Mutations of a nanobody against a CheW-like domain-containing protein

The target is a CheW-like domain-containing protein from unclassified Nitrospirota.

Target sequence: MIKKASESQFMIFRILDKLFGIKLTEAVEIISPSRIREIPLSYFYVKGIMDYRGYYLPIMSLRRRFSLDDPIDGEKFILVVNADERFGFTIDEVMGIAAVSDDKIEPSPPKVMGISSKFVTGLIKHDERQAVILDVNLLFTTQSRIQLAL

Starting nanobody, numbered sequentially along the chain: QVQLQESGGGLVQAGGSLRLSCAASERITSFNSMGWFRQAPGREREFLAQILTSYGVTYYAESVKDRTTISRDNAKNTVYLEMNNLNADDTGIYFCAAQNGFELGKEEAFDYWGQGTQVTVSS

Folding the sequences together gives this model.
């Protein structure tokens, strides 16, 4: 059986000094942060909800989700994603779009950049830097979805 | 040489809508993004909307996001701007622009510009 290399495409973004990516097909829109209404008793990585085109959009902090530093500055944009449910998370900067042969996507060690591999589908190179590819469905747990949907 | 040509401007009644087109001389996917700006007389050029042309991810200025849509048609090498509920403050010259980078909302990051199309909103 001859296996043919396929290609995956990722949106690459920066949080602090780290590069991340998600499948390009999961990216919907980039928005400026505006009023985020906090939700009582939500998980610490849930910033709250925003009014997004007539819907309530849950907003997550990946800095908090990954236990990274959380300075006041940065977080200039929200990347809206279409996963099992639609949500957004803050990012500092859009870095580009990467097209990568699947055979060049490296498996993650148990921890990469201080981040557990349970959130990671792979590692790639983008412009001489390592980018951590995330599984968007694992960022936003079932408990968080239930809490925000109510 | 990249050329961008806006069309669809003109006189519009207050409360009405506009739909502008920007035809590119190349495939729009040869740029990383395209966007729309506008300039009222005596004011600075204002960012309105931007689209990452390969996959349709959008970014809007906060002031217009609730009534503005940017879209694309790759087969026609065209990007569109629709804006509803117009008022007199929407009068100005509307510019299409394109960039090879991924800067969001920054006028100085756009490498290519159309000549603009006038939109006049009457009361």
């Amino acid at each position: 059986m001859i296996k043919k290399a396929s290609e995956s495409q990722f949106m690459i973004f920066r949080i602090l000094d780290k590069l991340f990516g998600i499948k390009l097909t999961e990216a919907v829109e980039i928005i400026s942060p505006s009023r985020i209404r906090e939700i009582p008793l939500s998980y610490f990585y849930v910033k709250g909800i925003m009014d997004y085109r007539g819907y309530y959009l849950p907003i997550m902090s990946l800095r908090r989700r990954f236990s990274l530093d959380d300075p006041i500055d940065g977080e200039k944009f929200i990347l809206v994603v279409n996963a099992d449910e639609r949500f957004g998370f803050t990012i500092d900067e859009v870095m580009g779009i990467a097209a990568v042969s699947d055979d060049k996507i490296e498996p993650s060690p148990p921890k990469v950049m201080g981040i557990s591999s349970k959130f990671v589908t792979g590692l790639i190179k983008h412009d001489e830097r390592q980018a951590v590819i995330l599984d968007v469905n694992l960022l936003f747990t079932t408990q968080s979805r239930i809490q925000l949907a109510l | 040489q990249v050329q961008l040509q806006e069309s669809g401007g003109g006189l519009v009644q207050a409360g009405g809508s506009l739909r502008l087109s920007c035809a590119a001389s190349e495939r729009i996917t040869s740029f990383n993004s395209m966007g729309w700006f506008r300039q009222a007389p005596g004011r600075e050029r204002e960012f309105l909307a931007q689209i990452l042309t390969s996959y349709g991810v959008t970014y809007y200025a906060e002031s217009v996001k609730d009534r503005t849509t940017i879209s694309r048609d790759n087969a026609k090498n065209t990007v569109y701007l629709e804006m509803n509920n117009l008022n007199a403050d929407d009068t100005g010259i509307y510019f299409c622009a394109a960039q090879n980078g991924f800067e969001l909302g920054k006028e100085e990051a756009f490498d290519y510009w159309g000549q603009g199309t006038q939109v006049t909103v009457s009361s």

Every structure and binding effect described here is predicted by computation rather than measured.

1. Val57Ile is predicted to stabilize the complex. In the binder's CDR2, valine lies against target Met11, Ala27, Glu29 and Ile30, and isoleucine keeps all of these but Ala27. With no new partner to explain the gain, a plausible reading is that the extra carbon fills this largely nonpolar site more snugly. This variant becomes the running best.

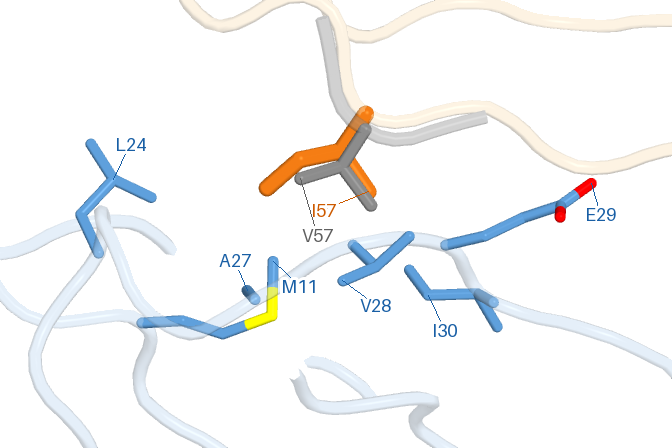
Val57Ile beside target Met11, Ala27, Glu29 and Ile30, with the old side chain in gray, the new one in orange and target residues in blue. Dashes in these pictures mark polar contacts in a single prediction; a bond that most other predictions lack is treated as absent in the text.

2. Thr58Ala + Phe110Tyr is predicted to be very damaging. In the running best, Thr58 of CDR2 hydrogen-bonds to target Glu29 and pairs its backbone with that of target Ile30, while Phe110 of CDR3 has no consistent contact with the target. The variant cannot be placed reliably, so its contacts are unknown, and neither mutation can be blamed alone. Both are dropped.

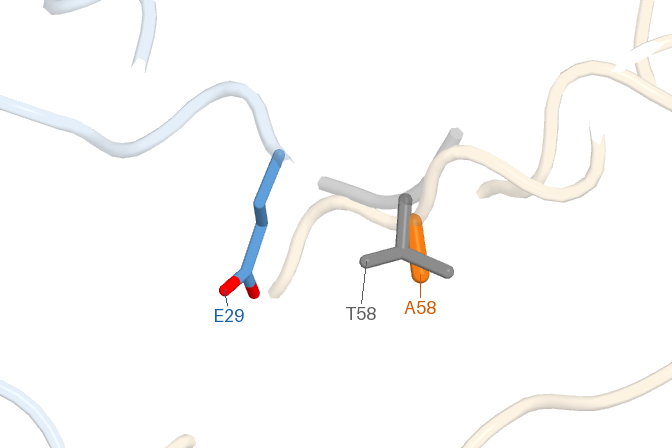
Thr58Ala near target Glu29, with the variant laid onto the earlier design's pose.

3. Tyr59Gln is expected to give a much weaker binder. The CDR2 tyrosine rests against target Ile30, Ile31 and Phe77 and forms a hydrogen bond with Ser32. With glutamine, no dependable binding arrangement emerges. Glutamine can still form hydrogen bonds, so the likelier loss is the broad ring that covers those hydrophobic residues. Tyr59 stays.

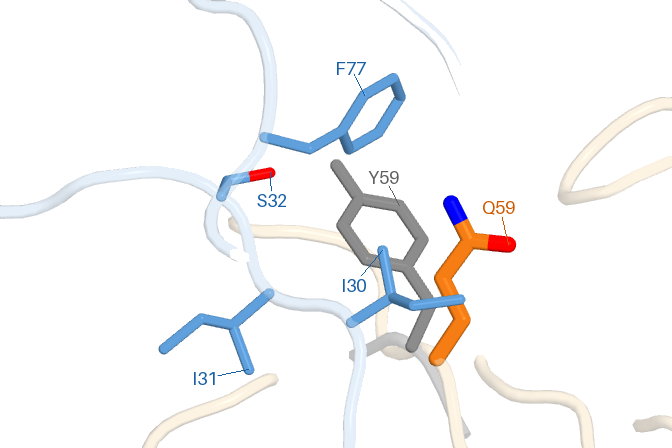
Tyr59Gln with target Ile30, Ile31, Ser32 and Phe77.

4. For Ile57Phe, the predicted effect is strongly negative. Isoleucine fits among target Met11, Glu29 and Ile30, whereas the phenylalanine variant has no well-defined position on the target. Together with variant 1, this suggests a site with room for a branched aliphatic chain but too little for a rigid aromatic ring. The running best keeps Ile57.

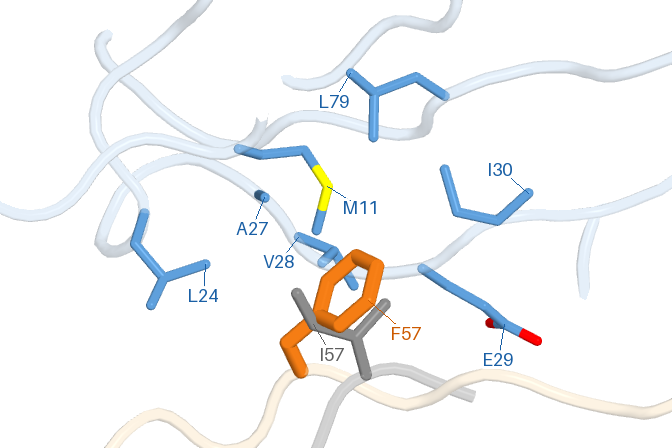
Ile57Phe among target residues including Met11, Leu24, Glu29, Ile30 and Leu79.

5. Leu104Phe is predicted to destabilize the complex severely. This CDR3 leucine touches target Ile30 and Phe77, the same hydrophobic patch that binder Tyr59 uses. The variant's placement is too uncertain to read contacts from. Both side chains are nonpolar, so size or shape is the probable problem, and Leu104 is retained.

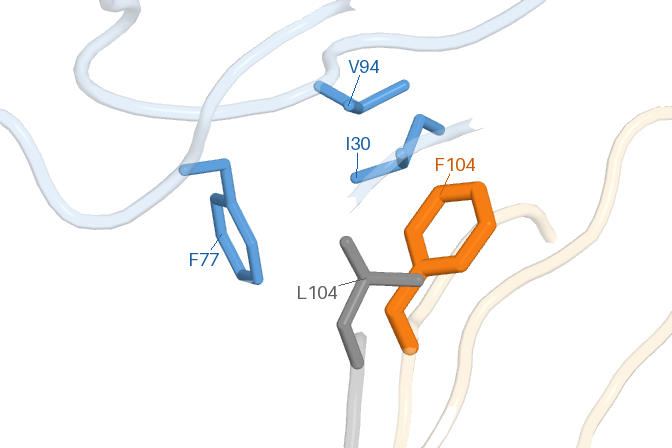
Leu104Phe with target Ile30, Phe77 and Val94.

6. Ser33Thr + Tyr55Gly is expected to be a much stronger binder. Position 33 in CDR1 makes no lasting target contact with either side chain. Tyr55 in CDR2 leans on target Leu24 and Ile97, which glycine only grazes. Meanwhile, binder Leu52 gains contact with target Ile97, and binder Ile57 with target Ala27. Removing the bulky ring and freeing the backbone may let CDR2 settle closer, although the two mutations are not tested separately. Both enter the running best.

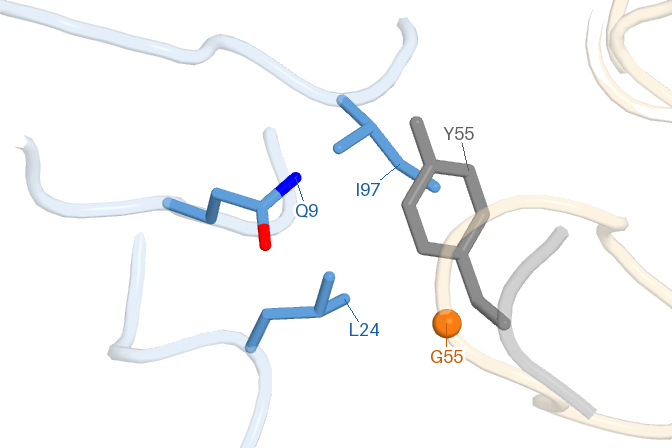
Tyr55Gly with target Gln9, Leu24 and Ile97.

7. Phe102Ile is predicted to be very harmful. The CDR3 phenylalanine lies along a target strand at Val94, Met95 and Gly96, and isoleucine no longer reaches Met95. Binder Ile57 gains contact with target Leu24, and binder Glu103 is no longer near the like-charged target Glu93, but these changes do not compensate. A flat ring probably covers this stretch better than a branched chain, since Gly96 leaves the backbone exposed. The mutation is discarded.

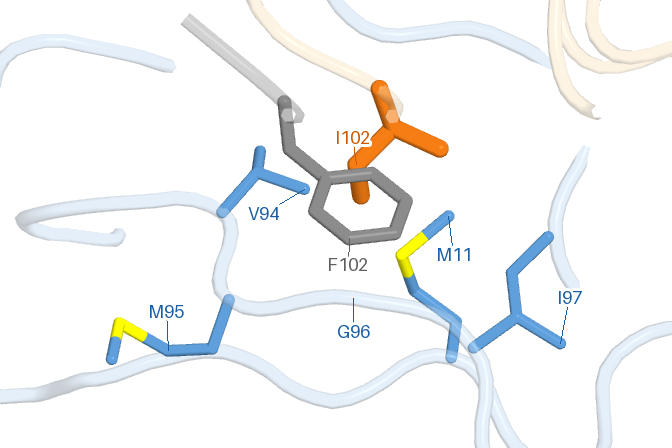
Phe102Ile with target Met11, Val94, Met95, Gly96 and Ile97.

8. Thr58Ser + Phe102Leu has a negative predicted effect. Serine preserves the backbone hydrogen bond to target Ile30, while leucine keeps target Met95 and Gly96 but loses Val94. Binder Ile57 also trades target Met11 for Leu24. Incomplete coverage of the strand would agree with variant 7, though the serine may contribute too. The running best is unchanged.

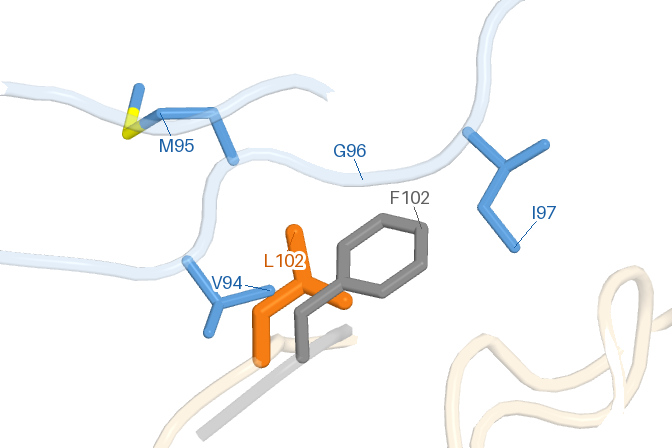
Phe102Leu alongside target Val94, Met95, Gly96 and Ile97.

9. Thr58Ala, now on its own, is predicted to be advantageous. The hydrogen bond to target Ile30 survives, as it uses only backbone atoms. The one new feature is that binder Lys106 approaches target Lys76, a like-charge pairing, so the contacts do not explain the gain. The result suggests that the loss in variant 2 comes from Phe110Tyr, from the combination, or from the earlier sequence background. Ala58 is carried forward.

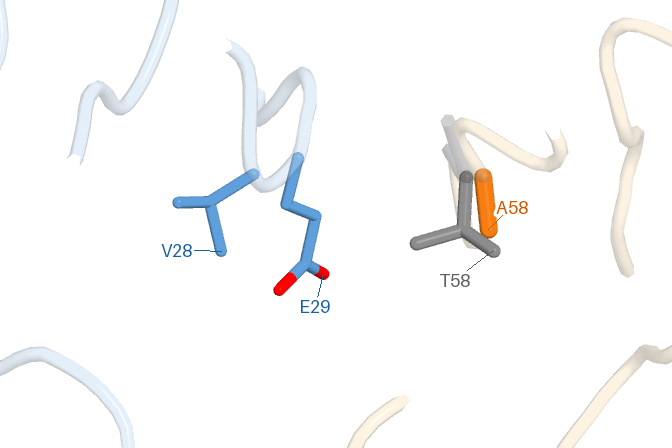
Thr58Ala beside target Val28 and Glu29.

10. Gly55Ala + Tyr59Ala is predicted to destabilize the complex greatly. The nanobody shifts on the target: Ala55 meets target Phe77 and Val94, whereas glycine skims Leu24 and Ile97, and Ala59 retains none of the tyrosine's contacts. Binder Leu52, Ile57 and Phe102 lose target Ile97, Ile30 and Val94, respectively. Loss of a tyrosine anchor would fit variant 3, but the added methyl at position 55 may also matter. Neither mutation is kept.

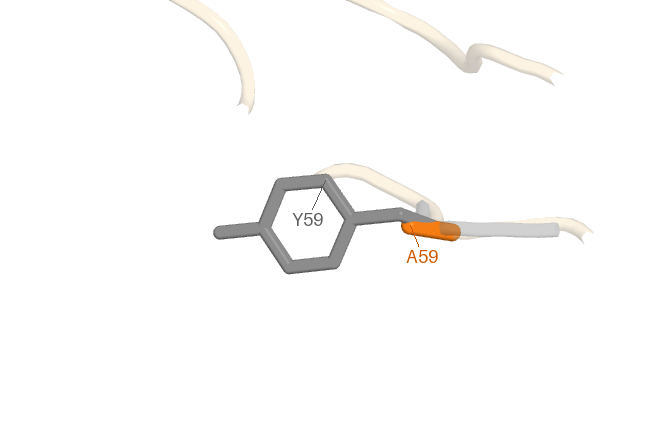
Tyr59Ala, with the old binder laid onto the new pose and no target residue drawn.

11. Leu52Phe + Phe102His is predicted to be helpful. In CDR2, Phe52 keeps the leucine's contacts with target Met11 and Ile97 and extends to Ile30 and Val94. In CDR3, His102 stays against target Met95 and Gly96 and replaces the phenylalanine's packing against Val94 with a hydrogen bond to that residue's backbone. Binder Lys106 is also no longer close to target Lys76. Fuller hydrophobic coverage and a ring that can satisfy a backbone polar group are both plausible causes, and their shares cannot be separated. The pair joins the running best.

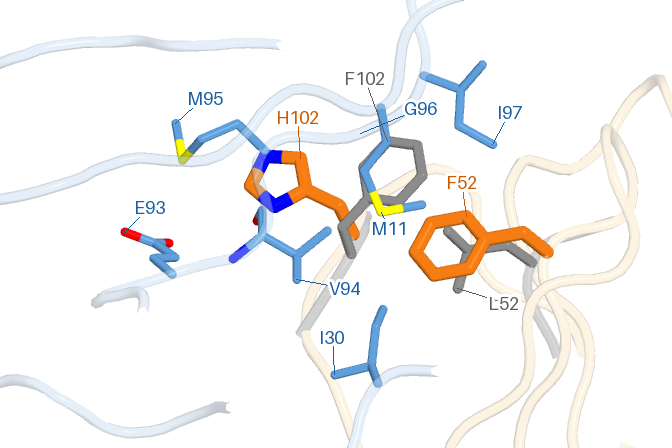
Leu52Phe + Phe102His with target Met11, Ile30 and the stretch from Glu93 to Ile97.

12. Ser54Trp is expected to make a far weaker binder. The small CDR2 serine sits against target Ile97, and with tryptophan there the model finds no convincing way to dock. The large double ring may keep the loop from lying close to the target. Ser54 remains.

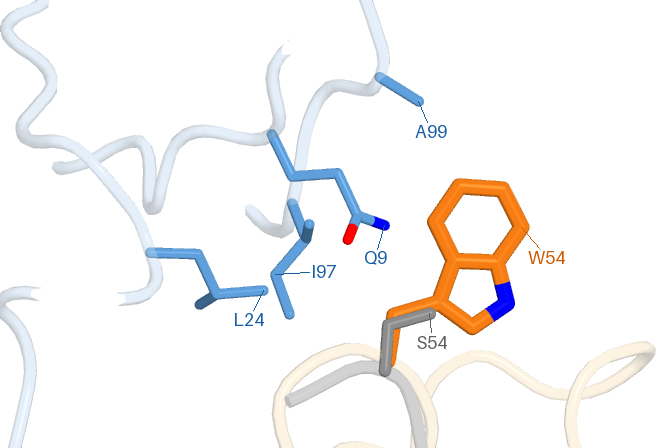
Ser54Trp, with the variant laid onto the earlier design's pose, near target Gln9, Leu24, Ile97 and Ala99.

13. With Tyr59Val, the predicted effect is sharply negative. Valine still touches target Ile30 but gives up Ile31, Phe77 and the hydrogen bond to Ser32, and binder Phe52 loses target Ile30 as well. Hydrophobic character alone is apparently insufficient: the site seems to need the tyrosine's reach and flat surface, perhaps with its hydroxyl. The running best keeps Tyr59.

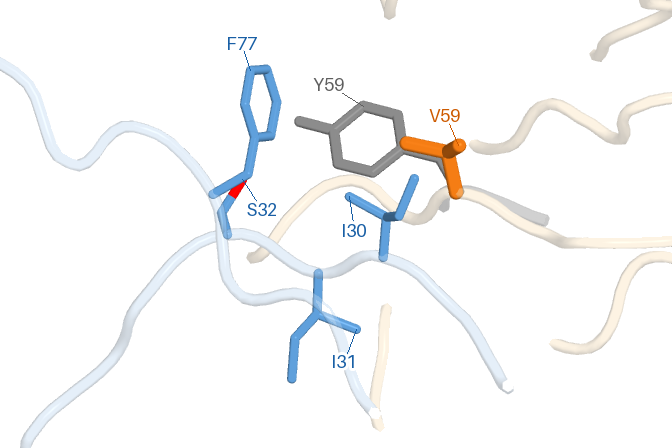
Tyr59Val with target Ile30, Ile31, Ser32 and Phe77.

14. Ser54Leu is predicted to be tolerated, with essentially no change in binding. Leucine contacts target Ile97 just as serine does and finds no additional partner. The position therefore seems to accept a medium-sized nonpolar chain without profiting from it. The mutation is not adopted.

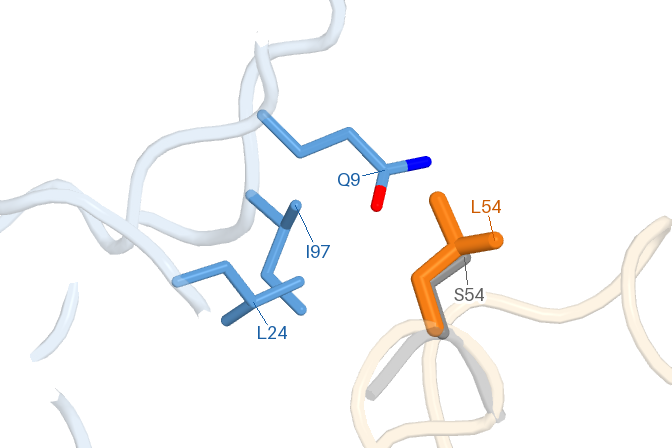
Ser54Leu with target Gln9, Leu24 and Ile97.

15. Ser54Phe + His102Gln is predicted to be highly damaging. In the running best, Ser54 touches target Ile97, and His102 lies over target Met95 and Gly96 while bonding to the Val94 backbone. The variant yields no trustworthy complex for comparison. An aromatic group at position 54 recalls variant 12, and losing the ring at position 102 recalls variants 7 and 8, so either or both could be responsible. Both are dropped.

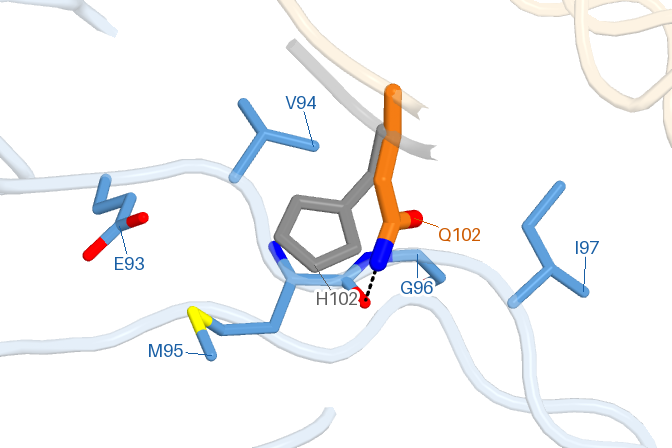
His102Gln beside target Glu93, Val94, Met95, Gly96 and Ile97.

The overall best is variant 11, which carries Ser33Thr + Leu52Phe + Tyr55Gly + Val57Ile + Thr58Ala + Phe102His. Its modelled interface is well defined, and it is expected to be a much stronger binder than the starting nanobody.

Final sequence: QVQLQESGGGLVQAGGSLRLSCAASERITSFNTMGWFRQAPGREREFLAQIFTSGGIAYYAESVKDRTTISRDNAKNTVYLEMNNLNADDTGIYFCAAQNGHELGKEEAFDYWGQGTQVTVSS

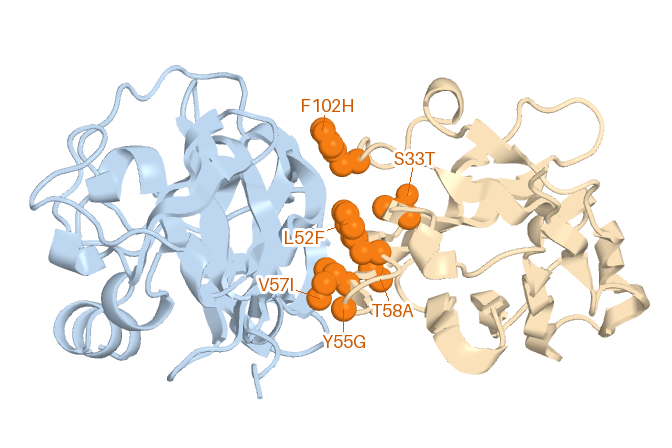
The whole final complex, with the target in pale blue, the binder in pale orange and the side chains that differ from the start as orange spheres.

The predictions favor a binder whose CDR2 and CDR3 fit closely over the target's hydrophobic strand residues Met11, Ile30, Phe77, Val94 and Ile97. Target Ile30 is the hub: binder Phe52, Ile57, Tyr59 and Leu104 all touch it, and Ala58 pairs with its backbone. The preferred side chains are tyrosine at 59, which also bonds to target Ser32, isoleucine at 57, leucine at 104 and a small alanine at 58. Position 102 does best with a flat ring along target Val94 to Gly96. Histidine there is favored together with phenylalanine at 52, and glycine at 55 together with threonine at 33, each supported only as a pair.

The predictions argue against replacing Tyr59 with a smaller residue, removing the ring at 102, or placing large aromatic groups at 54, 57 or 104. Added bulk appears useful only where the surface has room for it, and elsewhere compact side chains that let the loops lie close are the safer choice.